Q: What chemical problem does this site on the DUF1033 family protein from Planococcus pose for an antibody Fv?

A: It mixes glutamates and lysines with tryptophans and leucines. A binder has to cover nonpolar side chains while compensating the charged groups beside them for any water they lose.

Q: The target sequence is: MHEIFYTKGFEEPWWMLEGWEKDIRDQKSFDEFQEALAYFEERKKGMDQKFSSSKSKGQGAVAFWNEGDLAFCEECEENLQIYHGLLWTHNKKPINSF

The starting Fv is: VH: EVQLVQSGAEVKKPGASVKVSCKASGYTFTDLAIHWVRQAPGQGLEWIGYIYPDDGKTTYRRKFQGRVTMTADTSTSTVYMELSSLRSEDTAVYYCARRRRSYTTLQYWGQGTLVTVSS VL: DVQVTQSPSSLSASVGDRVTITCRSSQSSEGGFGDSAISWYLHKPGKAPQLLIYEESNRASGVPDRFSGSGSGTDFTLTISSLQPEDFATYYCQQLYPSLRTFGQGTKVEIK

Predicted structure:
Amino acid sequence: MHEIFYTKGFEEPWWMLEGWEKDIRDQKSFDEFQEALAYFEERKKGMDQKFSSSKSKGQGAVAFWNEGDLAFCEECEENLQIYHGLLWTHNKKPINSF
Amino acid sequence: EVQLVQSGAEVKKPGASVKVSCKASGYTFTDLAIHWVRQAPGQGLEWIGYIYPDDGKTTYRRKFQGRVTMTADTSTSTVYMELSSLRSEDTAVYYCARRRRSYTTLQYWGQGTLVTVSS
Amino acid sequence: DVQVTQSPSSLSASVGDRVTITCRSSQSSEGGFGDSAISWYLHKPGKAPQLLIYEESNRASGVPDRFSGSGSGTDFTLTISSLQPEDFATYYCQQLYPSLRTFGQGTKVEIK
Repeated sequence: MHEIFYTKGFEEPWWMLEGWEKDIRDQKSFDEFQEALAYFEERKKGMDQKFSSSKSKGQGAVAFWNEGDLAFCEECEENLQIYHGLLWTHNKKPINSF
Repeated sequence: EVQLVQSGAEVKKPGASVKVSCKASGYTFTDLAIHWVRQAPGQGLEWIGYIYPDDGKTTYRRKFQGRVTMTADTSTSTVYMELSSLRSEDTAVYYCARRRRSYTTLQYWGQGTLVTVSS
Repeated sequence: DVQVTQSPSSLSASVGDRVTITCRSSQSSEGGFGDSAISWYLHKPGKAPQLLIYEESNRASGVPDRFSGSGSGTDFTLTISSLQPEDFATYYCQQLYPSLRTFGQGTKVEIK
């Protein structure tokens, strides 16, 4: 089972820290690798056009952001950068190469 | 204000079990996991594992697998760590901890609970 | 599993000295892109651990400028540029590996 997640939160998608699932805003599942790949690349291309900055980890995780797009974190008592993430997993594990 | 308040010190005999509580306040209890870390006398910090209260999911260090059980009670915002088949080596101060939302690190700590295992 | 080794295990230093503590991980995170996040904690007897450095080199809020972190790959360093009396403590590095956390064995800093 391939799954592709769109996340929005205060950290890059590849950390997958406990509770990261609450940052998921959208997800889609695929049985076939090629379907997942086509979706991932199309989604990544669209996000590349929407955001000024990005960083990748492996081949299945990308963080996107606009510098200065901040939200206040009351517990942290500071404004934090908002990250938009694209994360691809296969059988619940991050894809690290095609 | 995020606070983690732990139960009091325990004295146990070898082979018994101990259950330490950690009451959380100042945030939505189900948002983030509670981790447990211990320190034996004269030793360093040792991470035990965590429980995510939202769904009860746990992850334990392999060394503790089979002896530790973590549970959460959302009605009281309290996490419990139970360690069974106690040995003298389990004598330690046990801490609960929660990460900061903006960091990967453990930022908020309980006051610690001394567990003494003696024959 | 991942092992994290600190060096030295203890040291004695005078106020004003530059102190360097190293942290070495036994292996990198392999999951395709799980970076090792290295953090540093200060721990004094009778108190809870206190975060100093997160994600290798970032000072936590309220931590003095004399504390700095550096490193990459498997080798990481905490530096105290000018040791102060309140810096007498045990220091721990911690490696985060996707869902597991491993502390180093600690470095006790004693004042001469």

How should I read the comparisons?

A: Every structure and outcome here is computed, with no assay behind it. Each variant is compared with the parent, the best design up to that point. H: and L: mark the binder's heavy and light chains, target residues have no prefix, and numbering runs sequentially along each chain.

Q: Does the H:D54E variant gain or lose affinity compared with the starting design?

A: It is predicted to lose affinity. H:Asp54, in CDR-H2, forms a salt bridge with Lys22, whereas the glutamate variant cannot be placed reliably on the target. The charge is the same, so the extra methylene may spoil the geometry of the pair. The aspartate stays.

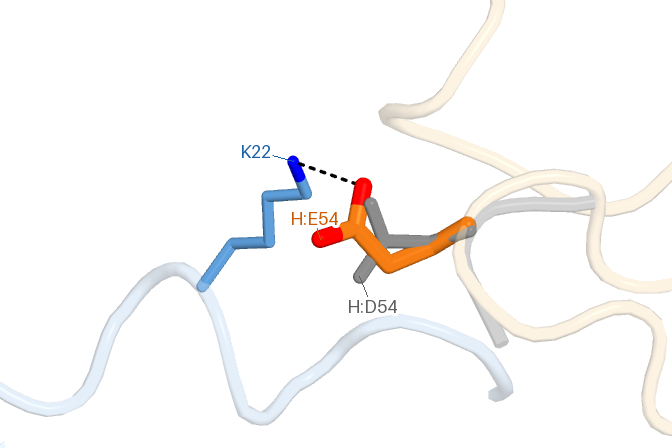
H:D54E beside target Lys22, with the old side chain gray, the new one orange and the target blue. Here and below, any dashes link polar atoms that lie close in one sampled model; the text counts only contacts that most of the models share.

Q: How should L:D35A be ranked against the parent?

A: Above it in predicted binding, so it becomes the new parent. L:Asp35, in CDR-L1, lies against Trp15 and Lys57 and forms a salt bridge with the lysine. Alanine gives up that bridge but still touches both residues, and it adds packing and a backbone-to-backbone hydrogen bond with Trp14. L:Phe33 also reaches Lys93. A small nonpolar group probably suits the tryptophans better than a carboxylate does.

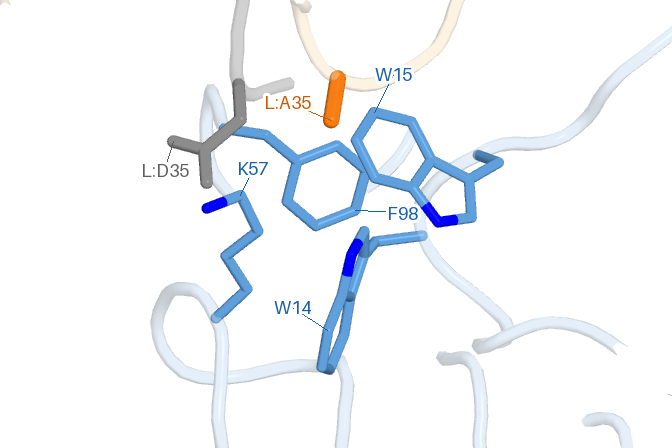
L:D35A with target Trp14, Trp15, Lys57 and Phe98.

Q: Would H:R99H tighten or loosen the grip on the target?

A: Loosen it greatly, the prediction says. H:Arg99, in CDR-H3, pairs with Glu11 and rests against Leu17; with histidine, no dependable bound arrangement emerges. Histidine is shorter and mostly neutral, so it probably supplies neither the reach nor the charge.

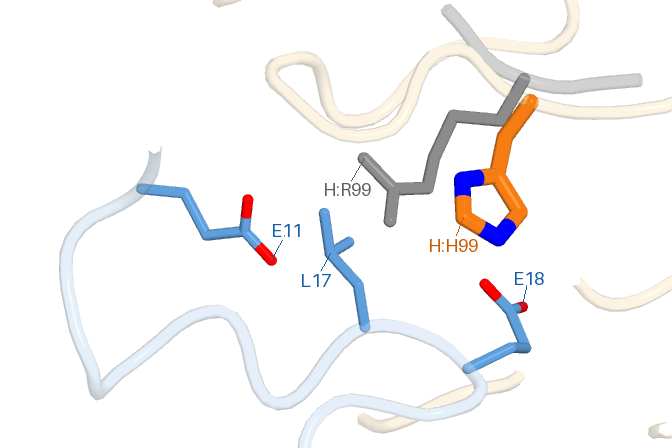
H:R99H with target Glu11, Leu17 and Glu18.

Q: How would you characterise the impact of H:Y103F on the bound state?

A: The modelled bound state is destabilised. H:Tyr103, in CDR-H3, only grazes Glu78. Phenylalanine settles against Trp15 and Leu17 and makes a backbone hydrogen bond to Glu11, but its neighbours adjust: H:Arg100 loses packing with Cys76, and H:Arg101 trades packing with Glu75 for Phe10. Removing the hydroxyl may draw the ring toward the nonpolar patch at the expense of the rest of the loop.

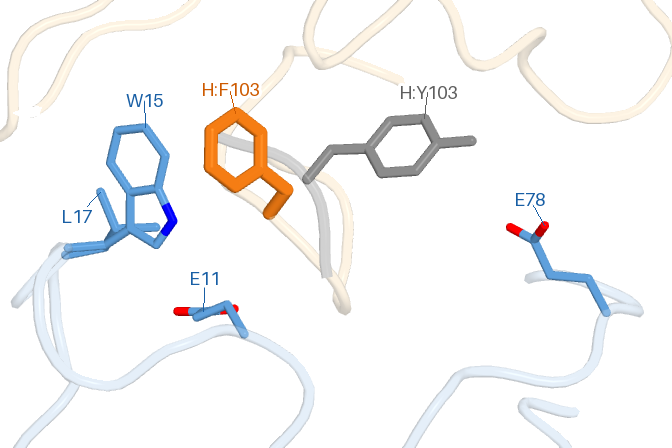
H:Y103F with target Glu11, Trp15, Leu17 and Glu78.

Q: Does H:Y108K gain or lose affinity?

A: Neither; predicted affinity is conserved, and the parent stays. H:Tyr108, in CDR-H3, hydrogen-bonds to the backbone of Glu75, while lysine finds no lasting partner. New contacts elsewhere, including H:Tyr27 against Glu75 and a backbone hydrogen bond from H:Ser102 to Glu11, may offset the loss.

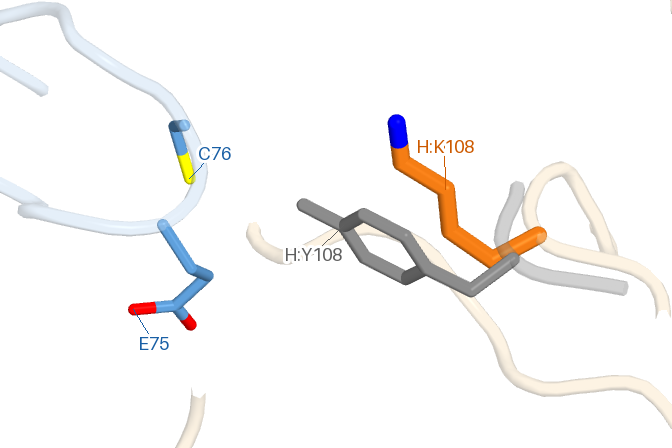
H:Y108K with target Glu75 and Cys76.

Q: Where does H:R101D rank against the parent?

A: Far below it in computed binding. H:Arg101, in CDR-H3, lies along Glu75 and forms a salt bridge with it. The aspartate variant has no trustworthy placement on the target. Reversing the charge presumably turns attraction to this acidic stretch into repulsion.

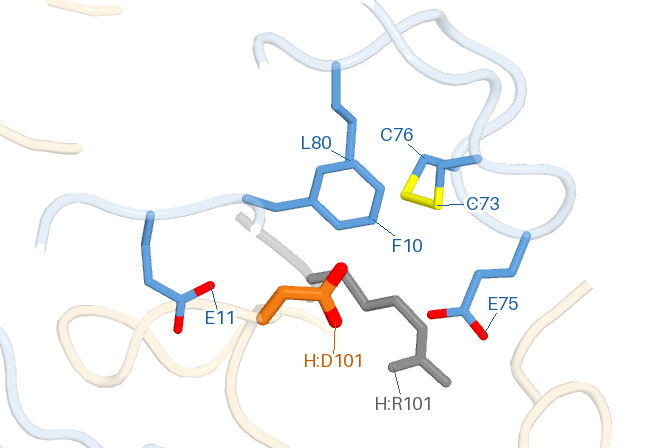
H:R101D laid onto the parent's pose, with target Phe10, Glu11, Cys73, Glu75, Cys76 and Leu80.

Q: Would H:D31Q tighten or loosen the grip?

A: Neither, going by the prediction, so it is not carried forward. H:Asp31, in CDR-H1, has a salt bridge to Lys22. Glutamine makes no persistent contact, and the backbone hydrogen bond from H:Thr30 to Lys22 goes too. Either these links contribute little or new packing, such as H:Arg101 against Phe10 and Leu80, makes up for them.

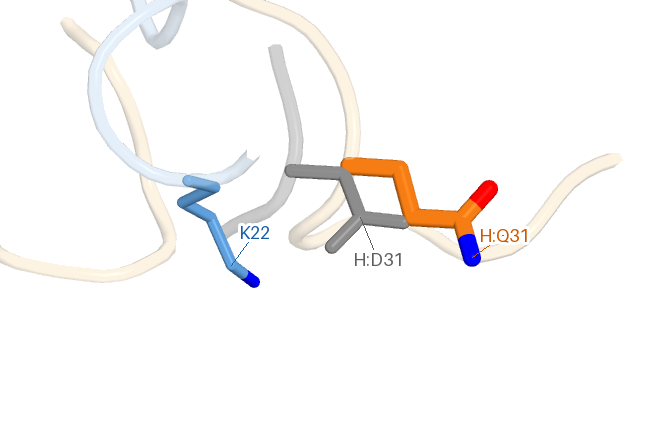
H:D31Q with target Lys22.

Q: What does L:A37M do to the bound state?

A: It is predicted to destabilise it severely. L:Ala37, in CDR-L1, sits against Trp15. Methionine touches Trp15 too, but the binder shifts, L:Ala35 comes away from that ring, and L:Glu55 ends up near the like-charged Glu12. There seems to be room here for only a small side chain.

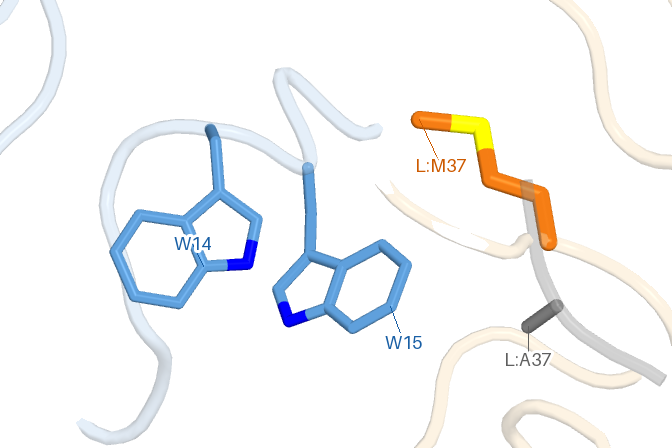
L:A37M with target Trp14 and Trp15.

Q: Is affinity gained or lost with L:E55L?

A: Predicted affinity is lost. L:Glu55, in CDR-L2, contacts Trp15, as does leucine, but the Fv sits differently. H:Thr30 and H:Asp31 let go of Lys22, and H:Ala33 leaves Glu18, although H:Arg99 gains a hydrogen bond to the Glu18 backbone. Leucine looks a natural partner for tryptophan, yet the repositioning apparently costs more than it returns.

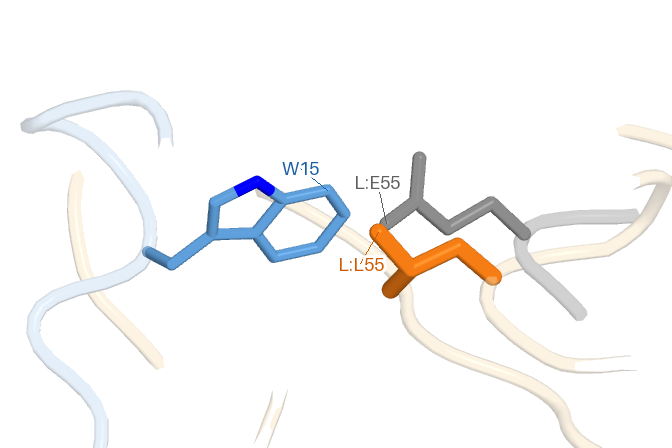
L:E55L with target Trp15.

Q: How does L:P98D rank against the parent?

A: Above it in modelled binding, and it is carried forward with L:D35A. L:Pro98, in CDR-L3, has no regular contact with the target, and aspartate only brushes Lys93. Elsewhere, H:His35 gains packing with Glu18, H:Arg101 meets Phe10 and H:Ser102 makes a backbone hydrogen bond to Glu11, while H:Tyr108 loses its bond to Glu75 and L:Phe33 leaves Lys93. Attraction to the lysine or a freer loop may help, but the contacts do not settle the cause.

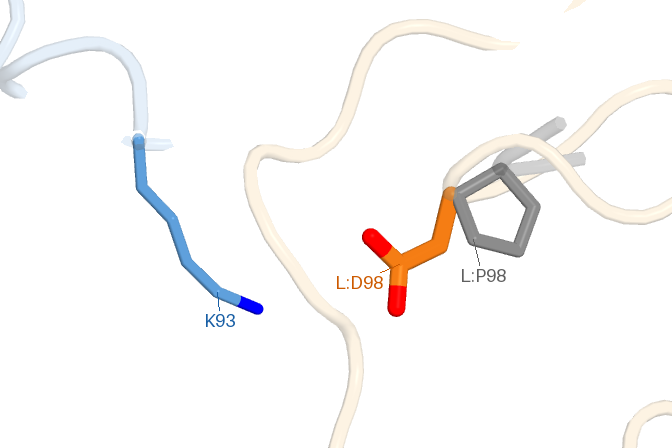
L:P98D with target Lys93.

Q: Would H:Y50P make the grip tighter or looser?

A: Neither is expected, and the parent keeps its tyrosine. H:Tyr50, in CDR-H2, leans on Glu18, and proline does likewise. H:Tyr52 gains packing with that glutamate as H:His35 loses it, which suggests that the aromatic ring at position 50 is dispensable.

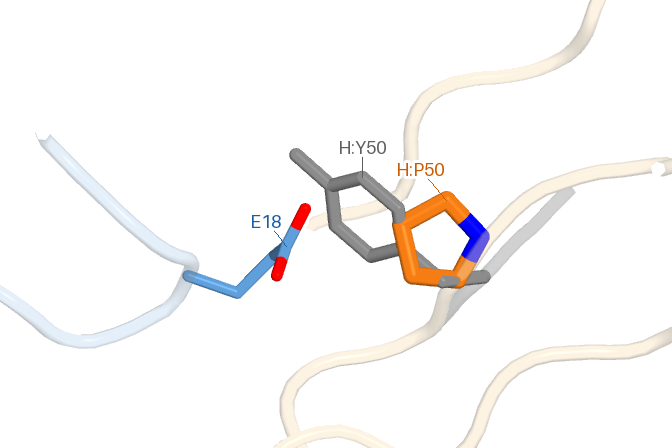
H:Y50P with target Glu18.

Q: How does H:S102G affect the bound state?

A: The computed bound state is stabilised, and this swap joins the parent. H:Ser102, in CDR-H3, makes a backbone hydrogen bond to Glu11 and touches Leu80; glycine keeps only the bond. Nearby, H:Arg100 gains a hydrogen bond to the Cys76 backbone and H:Tyr103 one to Glu78, though the salt bridge from H:Asp31 to Lys22 is among the losses. Glycine's backbone freedom may let the loop seat its neighbours better.

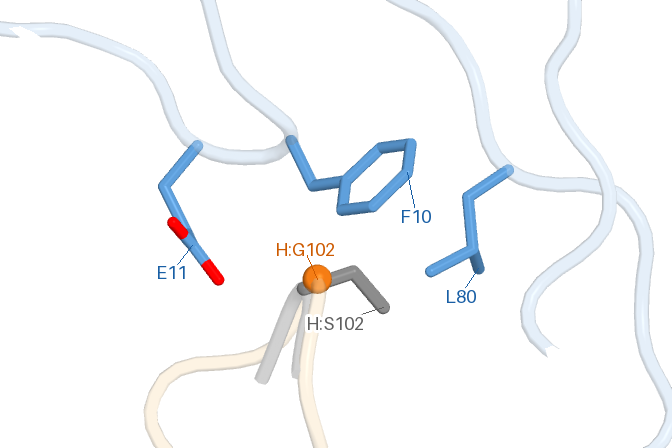
H:S102G with target Phe10, Glu11 and Leu80.

Q: Does L:F33L gain or lose affinity against this parent?

A: Neither; computed affinity holds, and the parent is unchanged. L:Phe33, in CDR-L1, now rests against Asn96, while leucine just skims Ser97 and Phe98 at the target's C-terminal end. The ring's contact appears to be worth little.

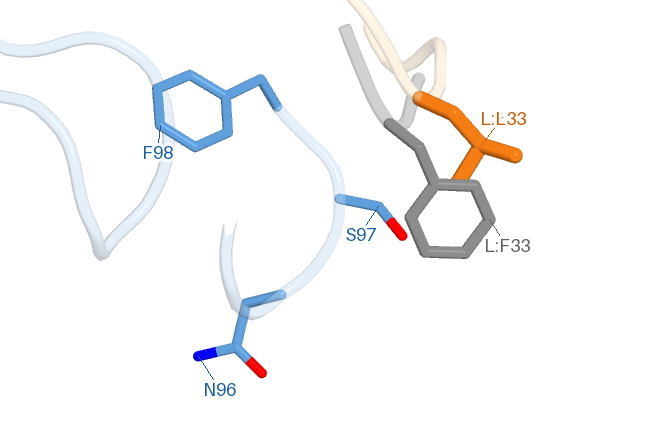
L:F33L with target Asn96, Ser97 and Phe98.

Q: Where should H:R99S be ranked?

A: Far below the parent in predicted binding. H:Arg99 now forms salt bridges with Glu11 and Glu18 as well as lying against Leu17. Serine holds on to none of them, and H:Tyr103 loses Glu78. H:Thr30 and H:Asp31 regain Lys22, which is apparently no substitute.

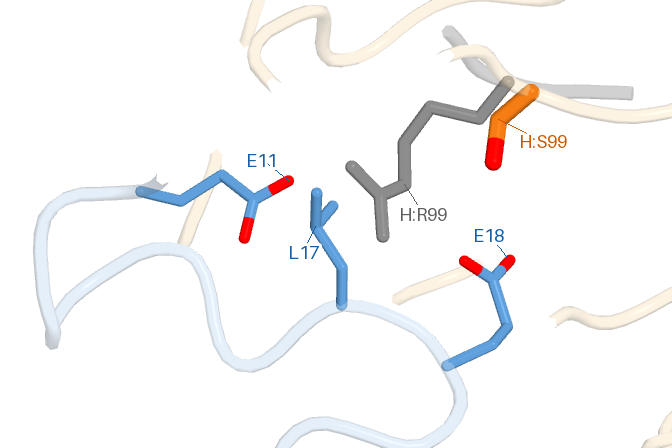
H:R99S with target Glu11, Leu17 and Glu18.

Q: Would H:R99Y tighten or loosen the grip?

A: It is expected to loosen it. Tyrosine keeps the Leu17 contact but loses arginine's salt bridges, and H:Tyr103 again parts from Glu78. The retained packing may explain why the drop is milder than with serine or histidine, while the missing charge probably hurts all three.

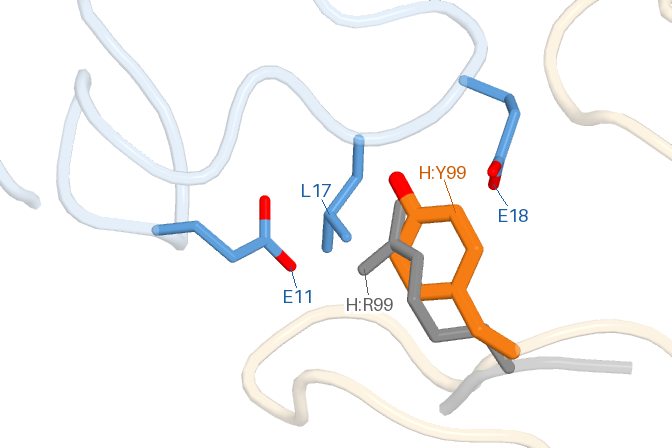
H:R99Y with target Glu11, Leu17 and Glu18.

Q: What is the impact of H:R101N on the bound state?

A: It is destabilised in the prediction. In this parent H:Arg101 touches Phe10 and Cys73 and pairs with Glu75; asparagine retains only Cys73. A neutral residue here costs less than aspartate does in the earlier parent, consistent with losing an attraction without adding a repulsion.

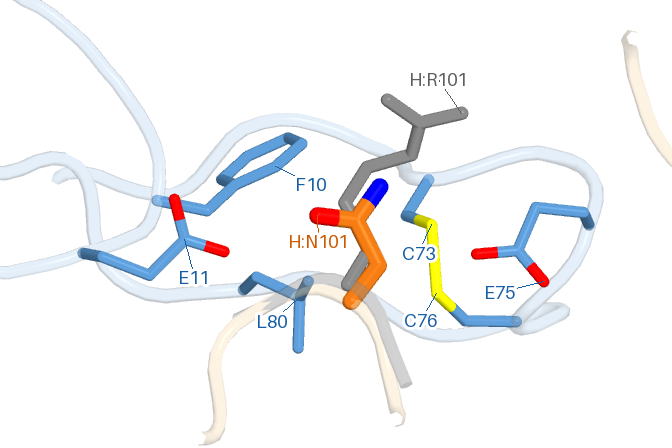
H:R101N with target Phe10, Glu11, Cys73, Glu75, Cys76 and Leu80.

Q: Does L:F33S raise or lower affinity?

A: Neither; modelled affinity is about the same, and the swap is not kept. The ring's packing against Asn96 gives way to a glancing contact between serine and Pro94. Together with the leucine variant, this suggests that size and polarity matter little here.

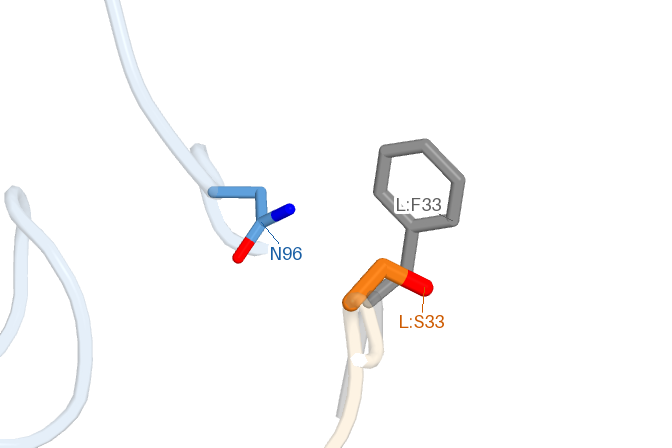
L:F33S with target Asn96.

Q: How should L:G34F be ranked against the parent?

A: Level with it in predicted binding, so glycine stays. L:Gly34, in CDR-L1, scarcely reaches Asn96. Phenylalanine lies against Pro94, and L:Phe33 picks up Lys93. The added packing brings no clear benefit, perhaps because it is peripheral to the main interface.

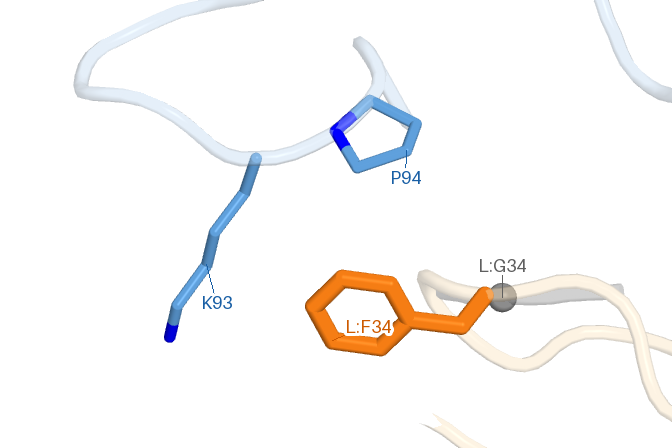
L:G34F with target Lys93 and Pro94.

Q: Which design ranks best overall?

A: The one carrying L:D35A, L:P98D and H:S102G. It is predicted to bind far better than the start, and its interface is modelled with confidence.

Its sequence is: VH: EVQLVQSGAEVKKPGASVKVSCKASGYTFTDLAIHWVRQAPGQGLEWIGYIYPDDGKTTYRRKFQGRVTMTADTSTSTVYMELSSLRSEDTAVYYCARRRRGYTTLQYWGQGTLVTVSS VL: DVQVTQSPSSLSASVGDRVTITCRSSQSSEGGFGASAISWYLHKPGKAPQLLIYEESNRASGVPDRFSGSGSGTDFTLTISSLQPEDFATYYCQQLYDSLRTFGQGTKVEIK

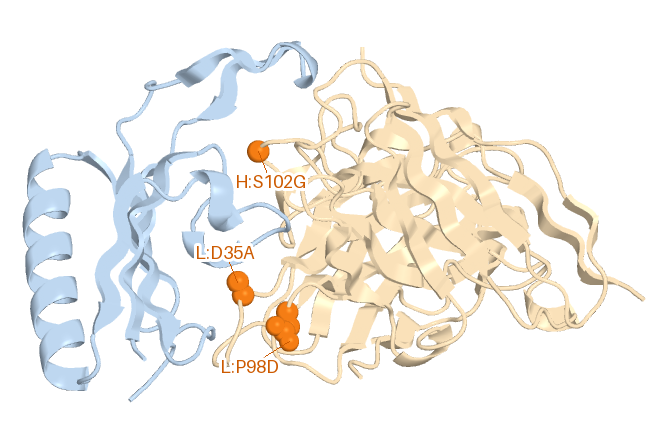
The whole final complex, with the target pale blue, the binder pale orange and the side chains that differ from the start as orange spheres.

Q: What does this target want from a binder?

A: The predictions favour long, positive side chains in CDR-H3 facing the glutamates, above all H:Arg99 at Glu11 and Glu18 and H:Arg101 at Glu75. H:Arg98 and H:Arg100 also form salt bridges, with Glu75 and Glu78 respectively, though no variant tests them. In the same loop, H:Gly102 is preferred to serine and H:Tyr103 to phenylalanine. At Lys22, the short acid H:Asp54 seems to matter more than H:Asp31.

Around Trp14 and Trp15, the predictions favour small nonpolar residues, L:Ala35 and L:Ala37. They also prefer L:Asp98 to proline, for less clear reasons. The swaps tried at H:Asp31, H:Tyr50, H:Tyr108, L:Phe33 and L:Gly34 make little computed difference.

The changes to avoid, on these predictions, are removing or reversing the charge of H:Arg99 or H:Arg101, lengthening H:Asp54, crowding Trp15 with bulk in place of L:Ala37, and replacing L:Glu55 with leucine. Those last two keep their own contact with the target while shifting the whole binder, so a swap has to be judged across the entire interface.